Side-chain replacements in a minibinder for a YprB ribonuclease H-like protein

This site on the YprB ribonuclease H-like domain-containing protein from Bacteroidota poses a mixed chemical problem. Its strands carry acidic and hydroxyl side chains beside hydrophobic ones, and a binder must cover the greasy surface while compensating polar groups for the water they lose.

Target sequence: MKLENILFLDIETVPQHPSFFELTPEEKQLFADKTTYQRKETTAEEFYERAGIWAEFGQIVCISVGYFVSVKTQPRAFRLTTFVGEEKNLLTEFSALINRHFSKSYHRLCAHNGKEFDFPYIARRMVIHGLELPGPLQVAGKKPWEVSHLDTMELCI

The starting binder had 66 residues and met the site with two helices: PPNKKVREAMAVLGERAGDKADKMRRSKNPKKTKAQMAEHARVVENLVLAFVGLMMAIEQQIKDNQ

Predicted structure:
């Protein structure tokens, strides 16, 4: 395991709209149907504050990335960069970083619960925006053991 | 088995993951203020640093056991 080959990341998400009332009737029904199991006794209106959990109803407000580089005075310097702003733009900038620096077969993404949340969420939002998925995010249809990325939640179990 | 430094890094990660989960439960639609964007960035940056620290501690334990 070489830390220099790992792109560490985390995302933060929020609902697409300030409240349930801004949804069209069709969107309201889709959200209510999608969340029936999770919300149990809570109404869809009350549960909407959690809509950021689902890529179809949420949006990414920032992506923070960390990685190691070698520089003359620090052979293992660390860099931390956060992409913020309009979602399509931040995803475009994030994709460009991956394509430039983390596109090889030996590169790995790393996030906490990222195999279940961050990686599929980012990929789904890119598809929704019509963006081309960088290779590391092409994980759809793969089993967890087929995904070579790192998940720190798995390390803590 | 994890050594002391690995266990300490796991504890930091757990604390920061909990802090982020609390913030996400209270987030709705973000305002596009400079202060709000800085707060979002701080939360996710702290979590990234926590699991970077864990991976560094694991690397050091592996080296120590060689």
């Amino acid at each position: 395991m070489k830390l220099e080959n790992i792109l560490f990341l985390d995302i933060e998400t929020v609902p697409q709209h300030p409240s349930f009332f801004e949804l069209t009737p069709e969107e309201k029904q889709l959200f209510a149907d999608k969340t029936t199991y999770q919300r149990k006794e809570t109404t869809a209106e009350e549960f909407y504050e959690r809509a950021g959990i689902w890529a179809e109803f949420g949006q990414i407000v920032c992506i923070s990335v960390g990685y190691f580089v070698s520089v003359k005075t620090q052979p293992r310097a660390f860099r931390l960069t956060t992409f913020v702003g309009e979602e399509k733009n931040l995803l475009t900038e994030f994709s460009a970083l991956i394509n430039r620096h983390f596109s090889k077969s030996y590169h790995r993404l790393c996030a906490h619960n990222g195999k279940e949340f961050d990686f599929p969420y980012i990929a789904r939002r890119m598809v929704i925006h019509g963006l081309e998925l960088p290779g590391p995010l092409q994980v759809a249809g793969k089993k967890p053991w087929e995904v070579s990325h790192l998940d720190t939640m798995e390390l803590c179990i | 088995p994890p050594n002391k430094k690995v266990r300490e890094a796991m504890a930091v990660l757990g604390e920061r993951a909990g802090d982020k989960a609390d913030k996400m439960r209270r987030s709705k639609n973000p305002k596009k203020t400079k202060a709000q964007m800085a707060e979002h960035a701080r939360v996710v940056e702290n979590l990234v640093l926590a699991f970077v620290g864990l991976m560094m501690a694991i690397e050091q334990q592996i080296k120590d056991n060689q």

All structures and binding effects described here came from computational prediction, and none was measured in a laboratory. Each step made replacements in the binder and was compared with the best design so far.

1. K20L and R25H changed the first helix. Binder Lys20 had formed a salt bridge with target Asp10, touched Glu12 and hydrogen-bonded to the Ile11 backbone, while binder Arg25 lay near target Arg50. Predicted binding was weaker, and the pair was dropped. Leu20 only grazed the two acids, and His25 made little contact. Losing the lysine's polar bonds probably outweighed any relief of repulsion between the arginines.

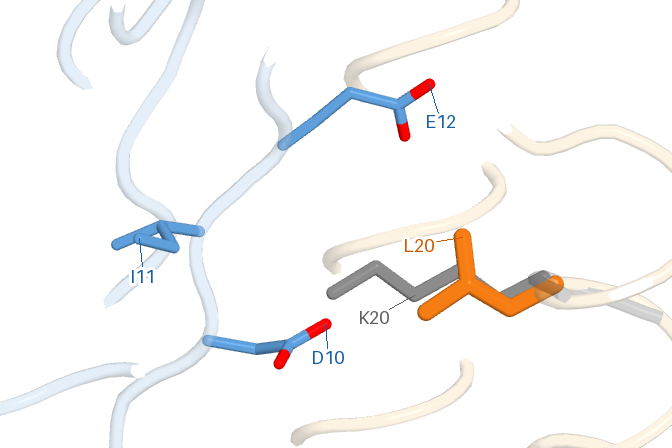
K20L beside target Asp10, Ile11 and Glu12, with the old side chain gray, the new one orange and target residues blue. Here and below, any dashes link polar atoms that lie close in one sampled model; the text follows the consensus of the predictions, so the two can differ.

2. M55F replaced a second-helix methionine that lay against target Met1, Phe8 and Leu155. Predicted affinity was about the same, so Met55 stayed. The ring reached target Leu3, Ile6, Cys110 and Leu150, but binder Phe51 and Leu54 each lost a contact, suggesting an even trade in packing.

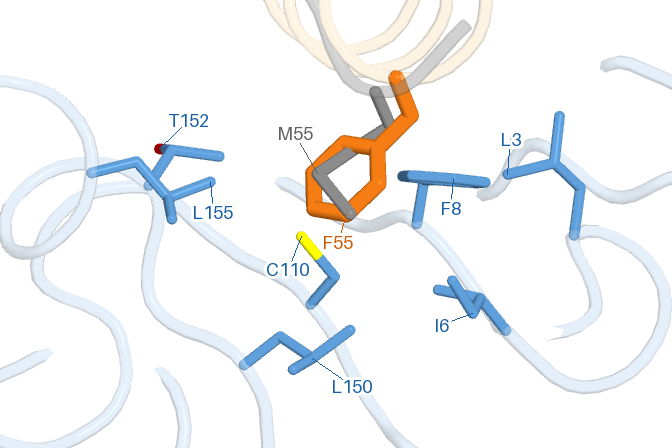
M55F among target Leu3, Ile6, Phe8, Cys110, Leu150 and Leu155.

3. F51H and M55H changed that methionine together with binder Phe51, which had touched target Asp10, Ala111, His112 and Thr152. Computed binding went down sharply, and neither was kept. The variant could not be placed reliably, so its contacts are unknown. Two polar rings may have suited this largely hydrophobic patch poorly.

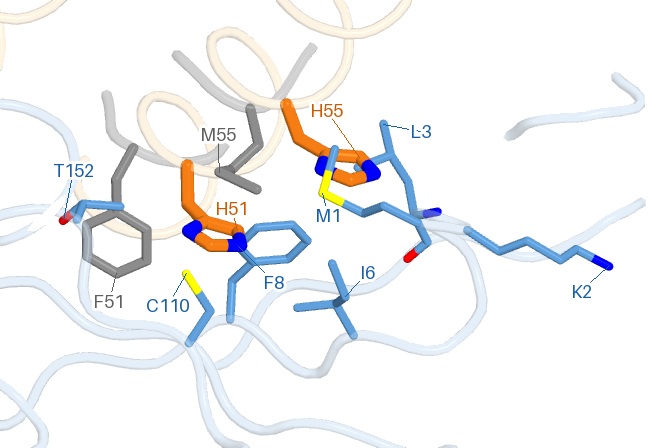
F51H and M55H laid onto the earlier design's pose, near target Met1, Phe8, Cys110 and Thr152.

4. V44S replaced a second-helix valine that sat against target Asp10, Glu12, Cys62 and Ser64. Predicted affinity increased, and this became the best design so far. Ser44 hydrogen-bonded to target Ser64 and to both the side chain and backbone of Asp10, while binder Lys20 and Lys23 gained salt bridges to target Glu12. The hydroxyl likely satisfied polar groups that valine could only cover.

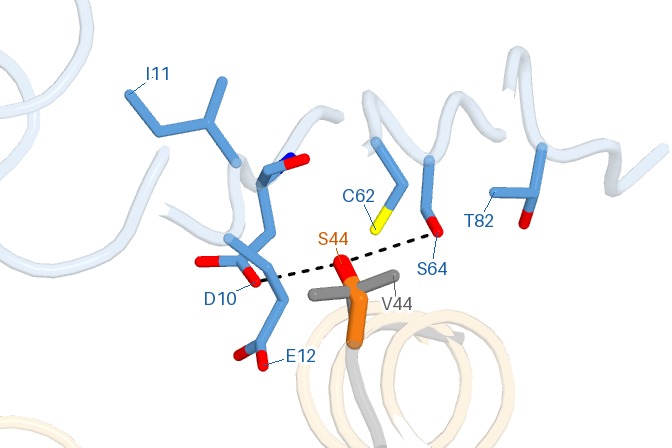
V44S with target Asp10, Glu12, Cys62 and Ser64.

5. H40Y and A41N altered neighbors in the second helix. His40 had hydrogen-bonded to target Glu12 and touched Val61, and Ala41 had rested on target Thr82. The variant was predicted to bind worse and was set aside. Tyr40 reached target Val14 but lacked the hydrogen bond, and Asn41 only brushed Thr82. Either loss could have been responsible.

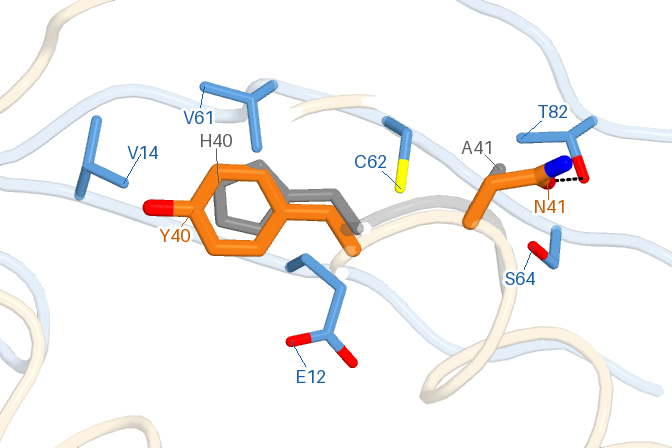
H40Y and A41N near target Glu12, Val14, Val61 and Thr82.

6. S27N and F51Y came next. In the binder's loop, Ser27 had shared a backbone hydrogen bond with target Glu49, while Phe51 now lay among target Phe8, Leu9, Cys110, Ala111, His112 and Thr152. Computed binding hardly moved, and both were left behind. Asn27 touched target Val14, and Tyr51 hydrogen-bonded to target Asp10 and the His112 backbone. Those bonds may only have repaid the cost of burying a hydroxyl.

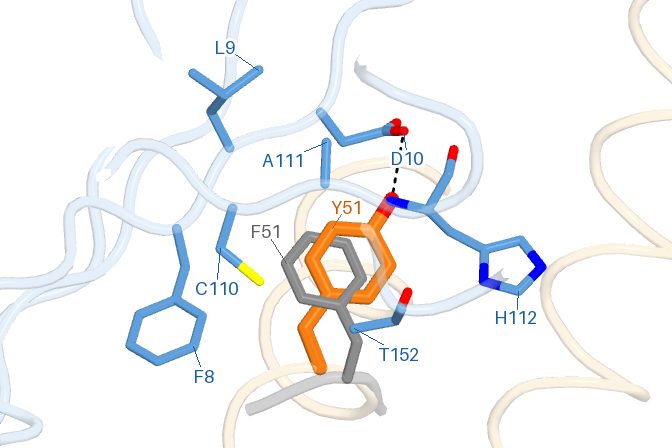
F51Y beside target Phe8, Asp10, Ala111 and His112.

7. F51I exchanged the same ring, lying between target Phe8, His112 and their neighbors, for a smaller, branched side chain. The design was predicted to bind more tightly, so Ile51 was carried forward with Ser44. It retained only target Phe8, Ala111 and His112, but binder Leu13 and Leu47 gained contacts with target Thr152 and Asp10, respectively. Less bulk perhaps let both helices settle closer.

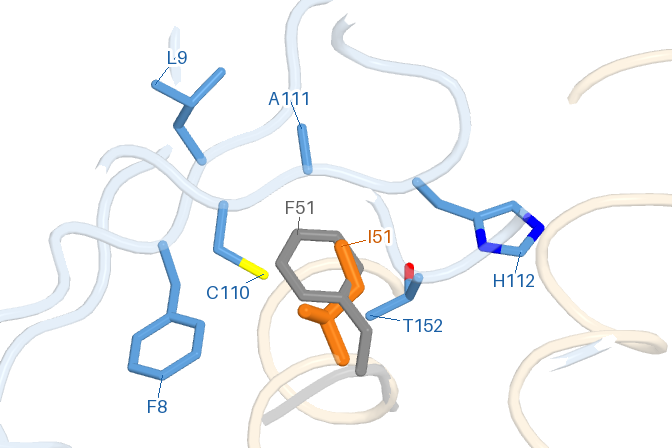
F51I with target Phe8, Ala111, His112 and Thr152.

8. E45F replaced a second-helix glutamate that lay along target Leu80 and hydrogen-bonded to Thr82. Predicted affinity decreased greatly, and Glu45 stayed. The ring merely skimmed target Ser64, and binder Ala41 also lost touch with Thr82. Phenylalanine cannot accept the hydroxyl's bond as glutamate did, and apparently found no packing to compensate.

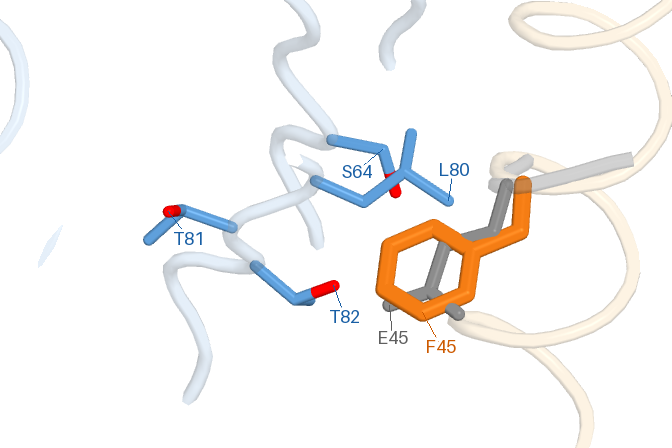
E45F near target Ser64, Leu80 and Thr82.

9. M37L and M56E replaced two second-helix methionines, the first touching target Val61 and the second Leu3 and Phe68. Predicted binding was essentially unchanged, and neither was adopted. Leu37 scarcely reached Val61, while Glu56 still leaned on Phe68. The lost methionine contacts seemed to contribute little.

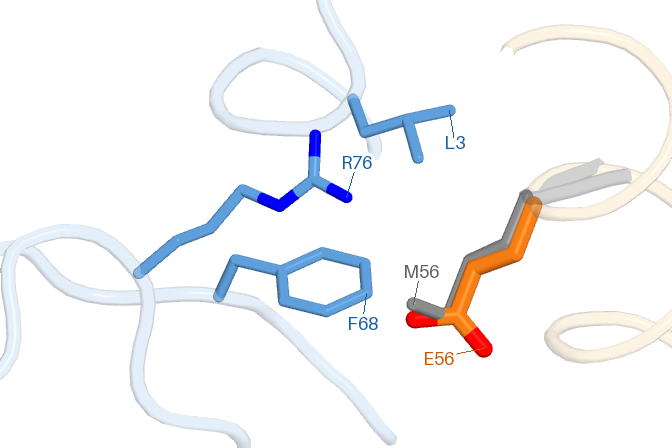
M56E beside target Leu3, Phe68 and Arg76.

10. P30G removed a loop proline that rested against target Val14, Pro15, His17 and Pro18. Computed binding held roughly level, and Pro30 remained. Gly30 formed a backbone hydrogen bond with target His17, which may have offset the lost ring contacts.

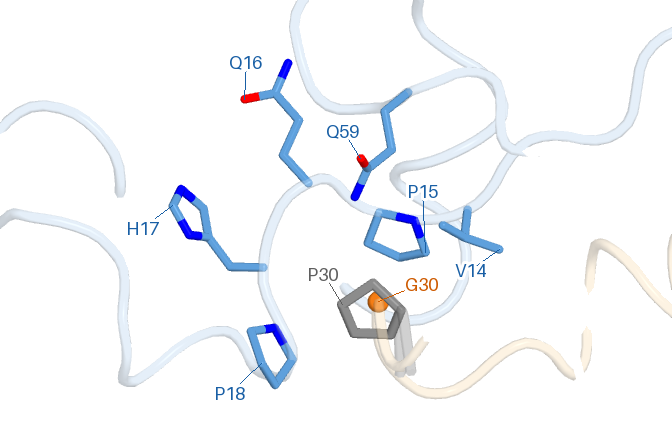
P30G alongside target Val14, Pro15, His17 and Pro18.

11. K32R changed a loop lysine that hydrogen-bonded to target Gln59. With predicted affinity much the same, it was not taken up. Arg32 kept that bond and added a contact with target Val61, so the two long, positive side chains probably did similar work.

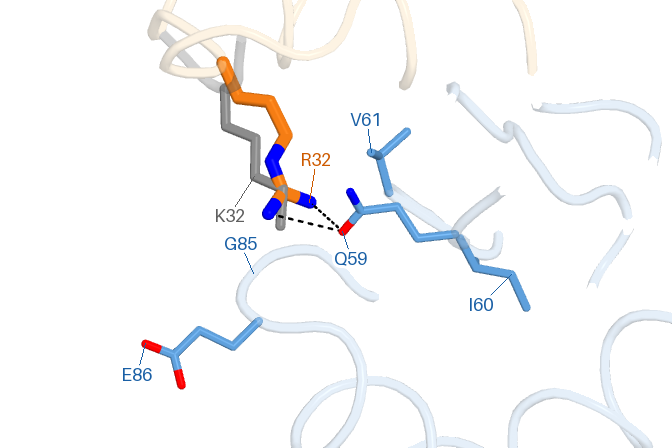
K32R near target Gln59 and Val61.

12. L47K put a positive charge where a second-helix leucine had touched target Asp10. Predicted binding was far weaker, and Leu47 was retained. Lys47 formed a salt bridge with target Glu12, but binder Lys20 lost its bond to the target Ile11 backbone, and other first-helix contacts shifted. Burying another charge near Lys20 may have cost more than the new pairing returned.

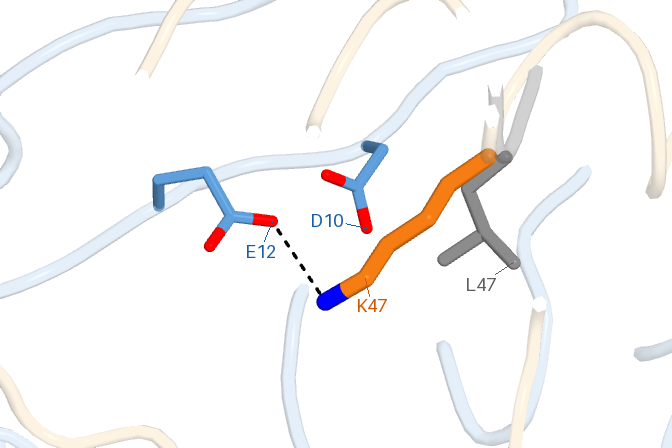
L47K with target Asp10 and Glu12.

13. M10F and E59Y changed one residue in each helix. Met10 had touched target Cys156, while Glu59 had touched target Leu3 and formed a salt bridge with Arg76. Computed binding went down, and the pair was discarded. Phe10 still met Cys156, whereas Tyr59 lay against target Met1 instead. The missing salt bridge was a plausible cause, though this step could not separate the replacements.

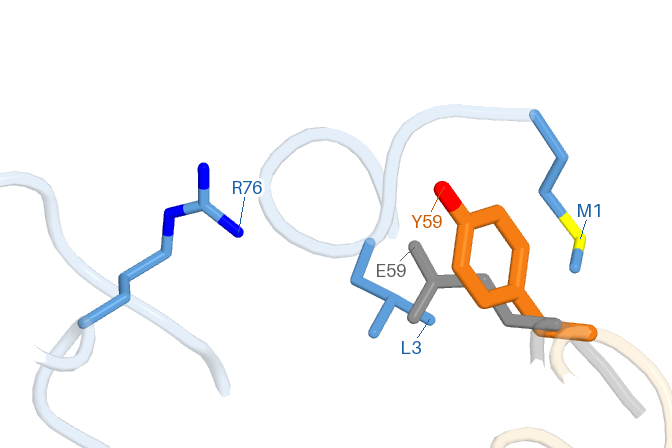
E59Y among target Met1, Leu3 and Arg76.

14. K32P and A41V replaced the loop lysine bonded to target Gln59 and the helical alanine on target Thr82. Predicted binding was stronger, and both joined the best design so far. Pro32 rested on target Val61, and Val41 kept the Thr82 contact. Binder Lys28 gained a salt bridge to target Glu49, and binder Pro30 a backbone hydrogen bond to Gln59. A stiffer loop, fuller packing at Thr82, or both may have helped.

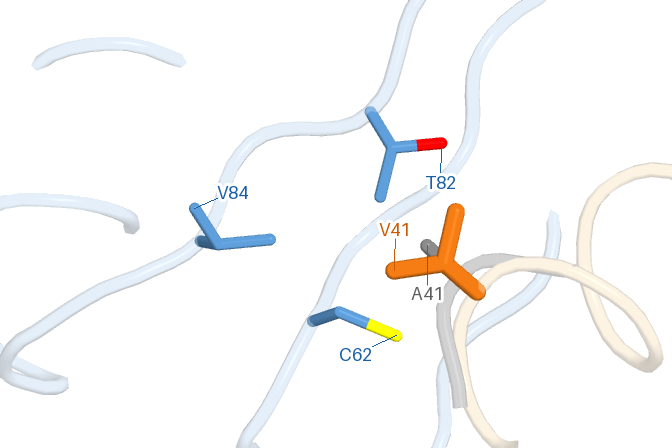
A41V beside target Cys62, Thr82 and Val84.

15. E59L changed only the glutamate that touched target Leu3 and paired with Arg76. The variant was predicted to bind more weakly, so Glu59 stayed. Leu59 preserved the Leu3 contact without the salt bridge, supporting the inference from step 13 that this charge pair mattered.

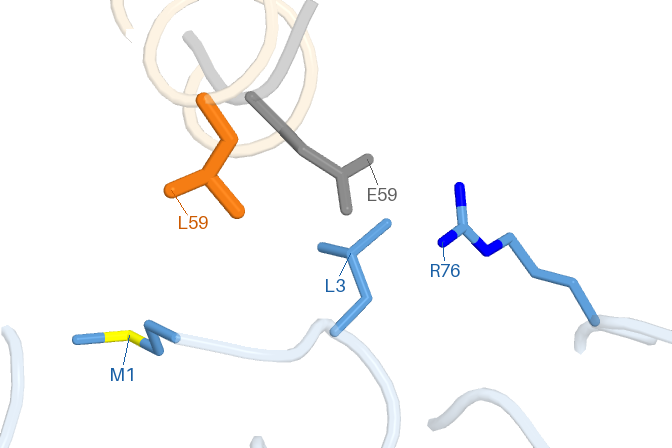
E59L with target Met1, Leu3 and Arg76.

16. M55I introduced branching where methionine touched target Met1, Phe8, Thr152 and Leu155. Predicted affinity showed no clear change, and Met55 was kept. Ile55 traded Leu155 for target Cys110. As with phenylalanine, the patch seemed tolerant of a different hydrophobic shape.

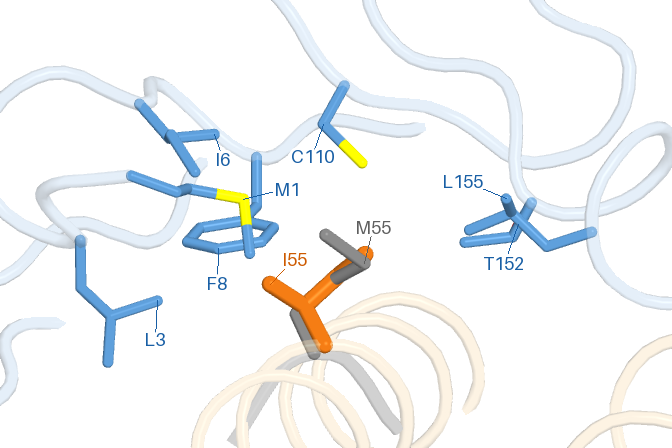
M55I among target Met1, Phe8, Cys110, Thr152 and Leu155.

17. M37L, this time alone, replaced a methionine that now spanned target Val61 and Val84. Computed binding stayed about level, and the replacement was not retained. Leu37 held only Val84, while binder Val41 gained target Cys62, suggesting another even exchange.

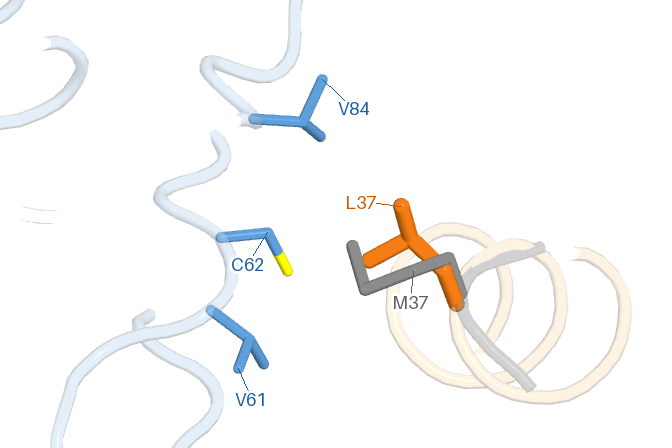
M37L near target Val61, Cys62 and Val84.

The best design overall came from step 14. It carried K32P, A41V, V44S and F51I, and was predicted to bind far better than the start.

Final sequence: PPNKKVREAMAVLGERAGDKADKMRRSKNPKPTKAQMAEHVRVSENLVLAIVGLMMAIEQQIKDNQ

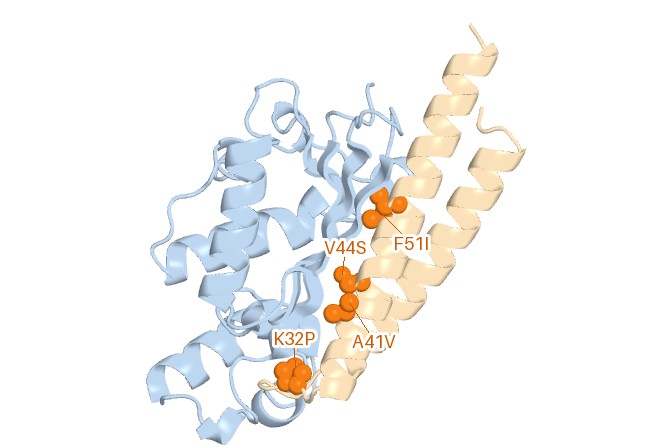
The final complex, with the target pale blue, the binder pale orange and side chains that differ from the start as orange spheres.

At the target's polar center, around Asp10, Glu12 and Ser64, the predictions favored well-placed partners from the binder: a small hydroxyl at position 44 and, judging from paired replacements, Lys20 and His40. They also favored binder Glu45 against target Thr82 and binder Glu59 against target Arg76. Around target Phe8, they preferred isoleucine to phenylalanine at binder position 51 and accepted several hydrophobic shapes at 55. Binder Pro32 and Val41 were favored as a pair, while positions 30, 37 and 56 tolerated the changes tried. Binder Val48, Leu49 and Val52 covered hydrophobic strand residues but were never varied.

The predictions argued against hydrophobic replacements for binder Glu45 or Glu59, against histidines at 51 and 55 together, and against lysine in place of Leu47, even with the target's acids close by.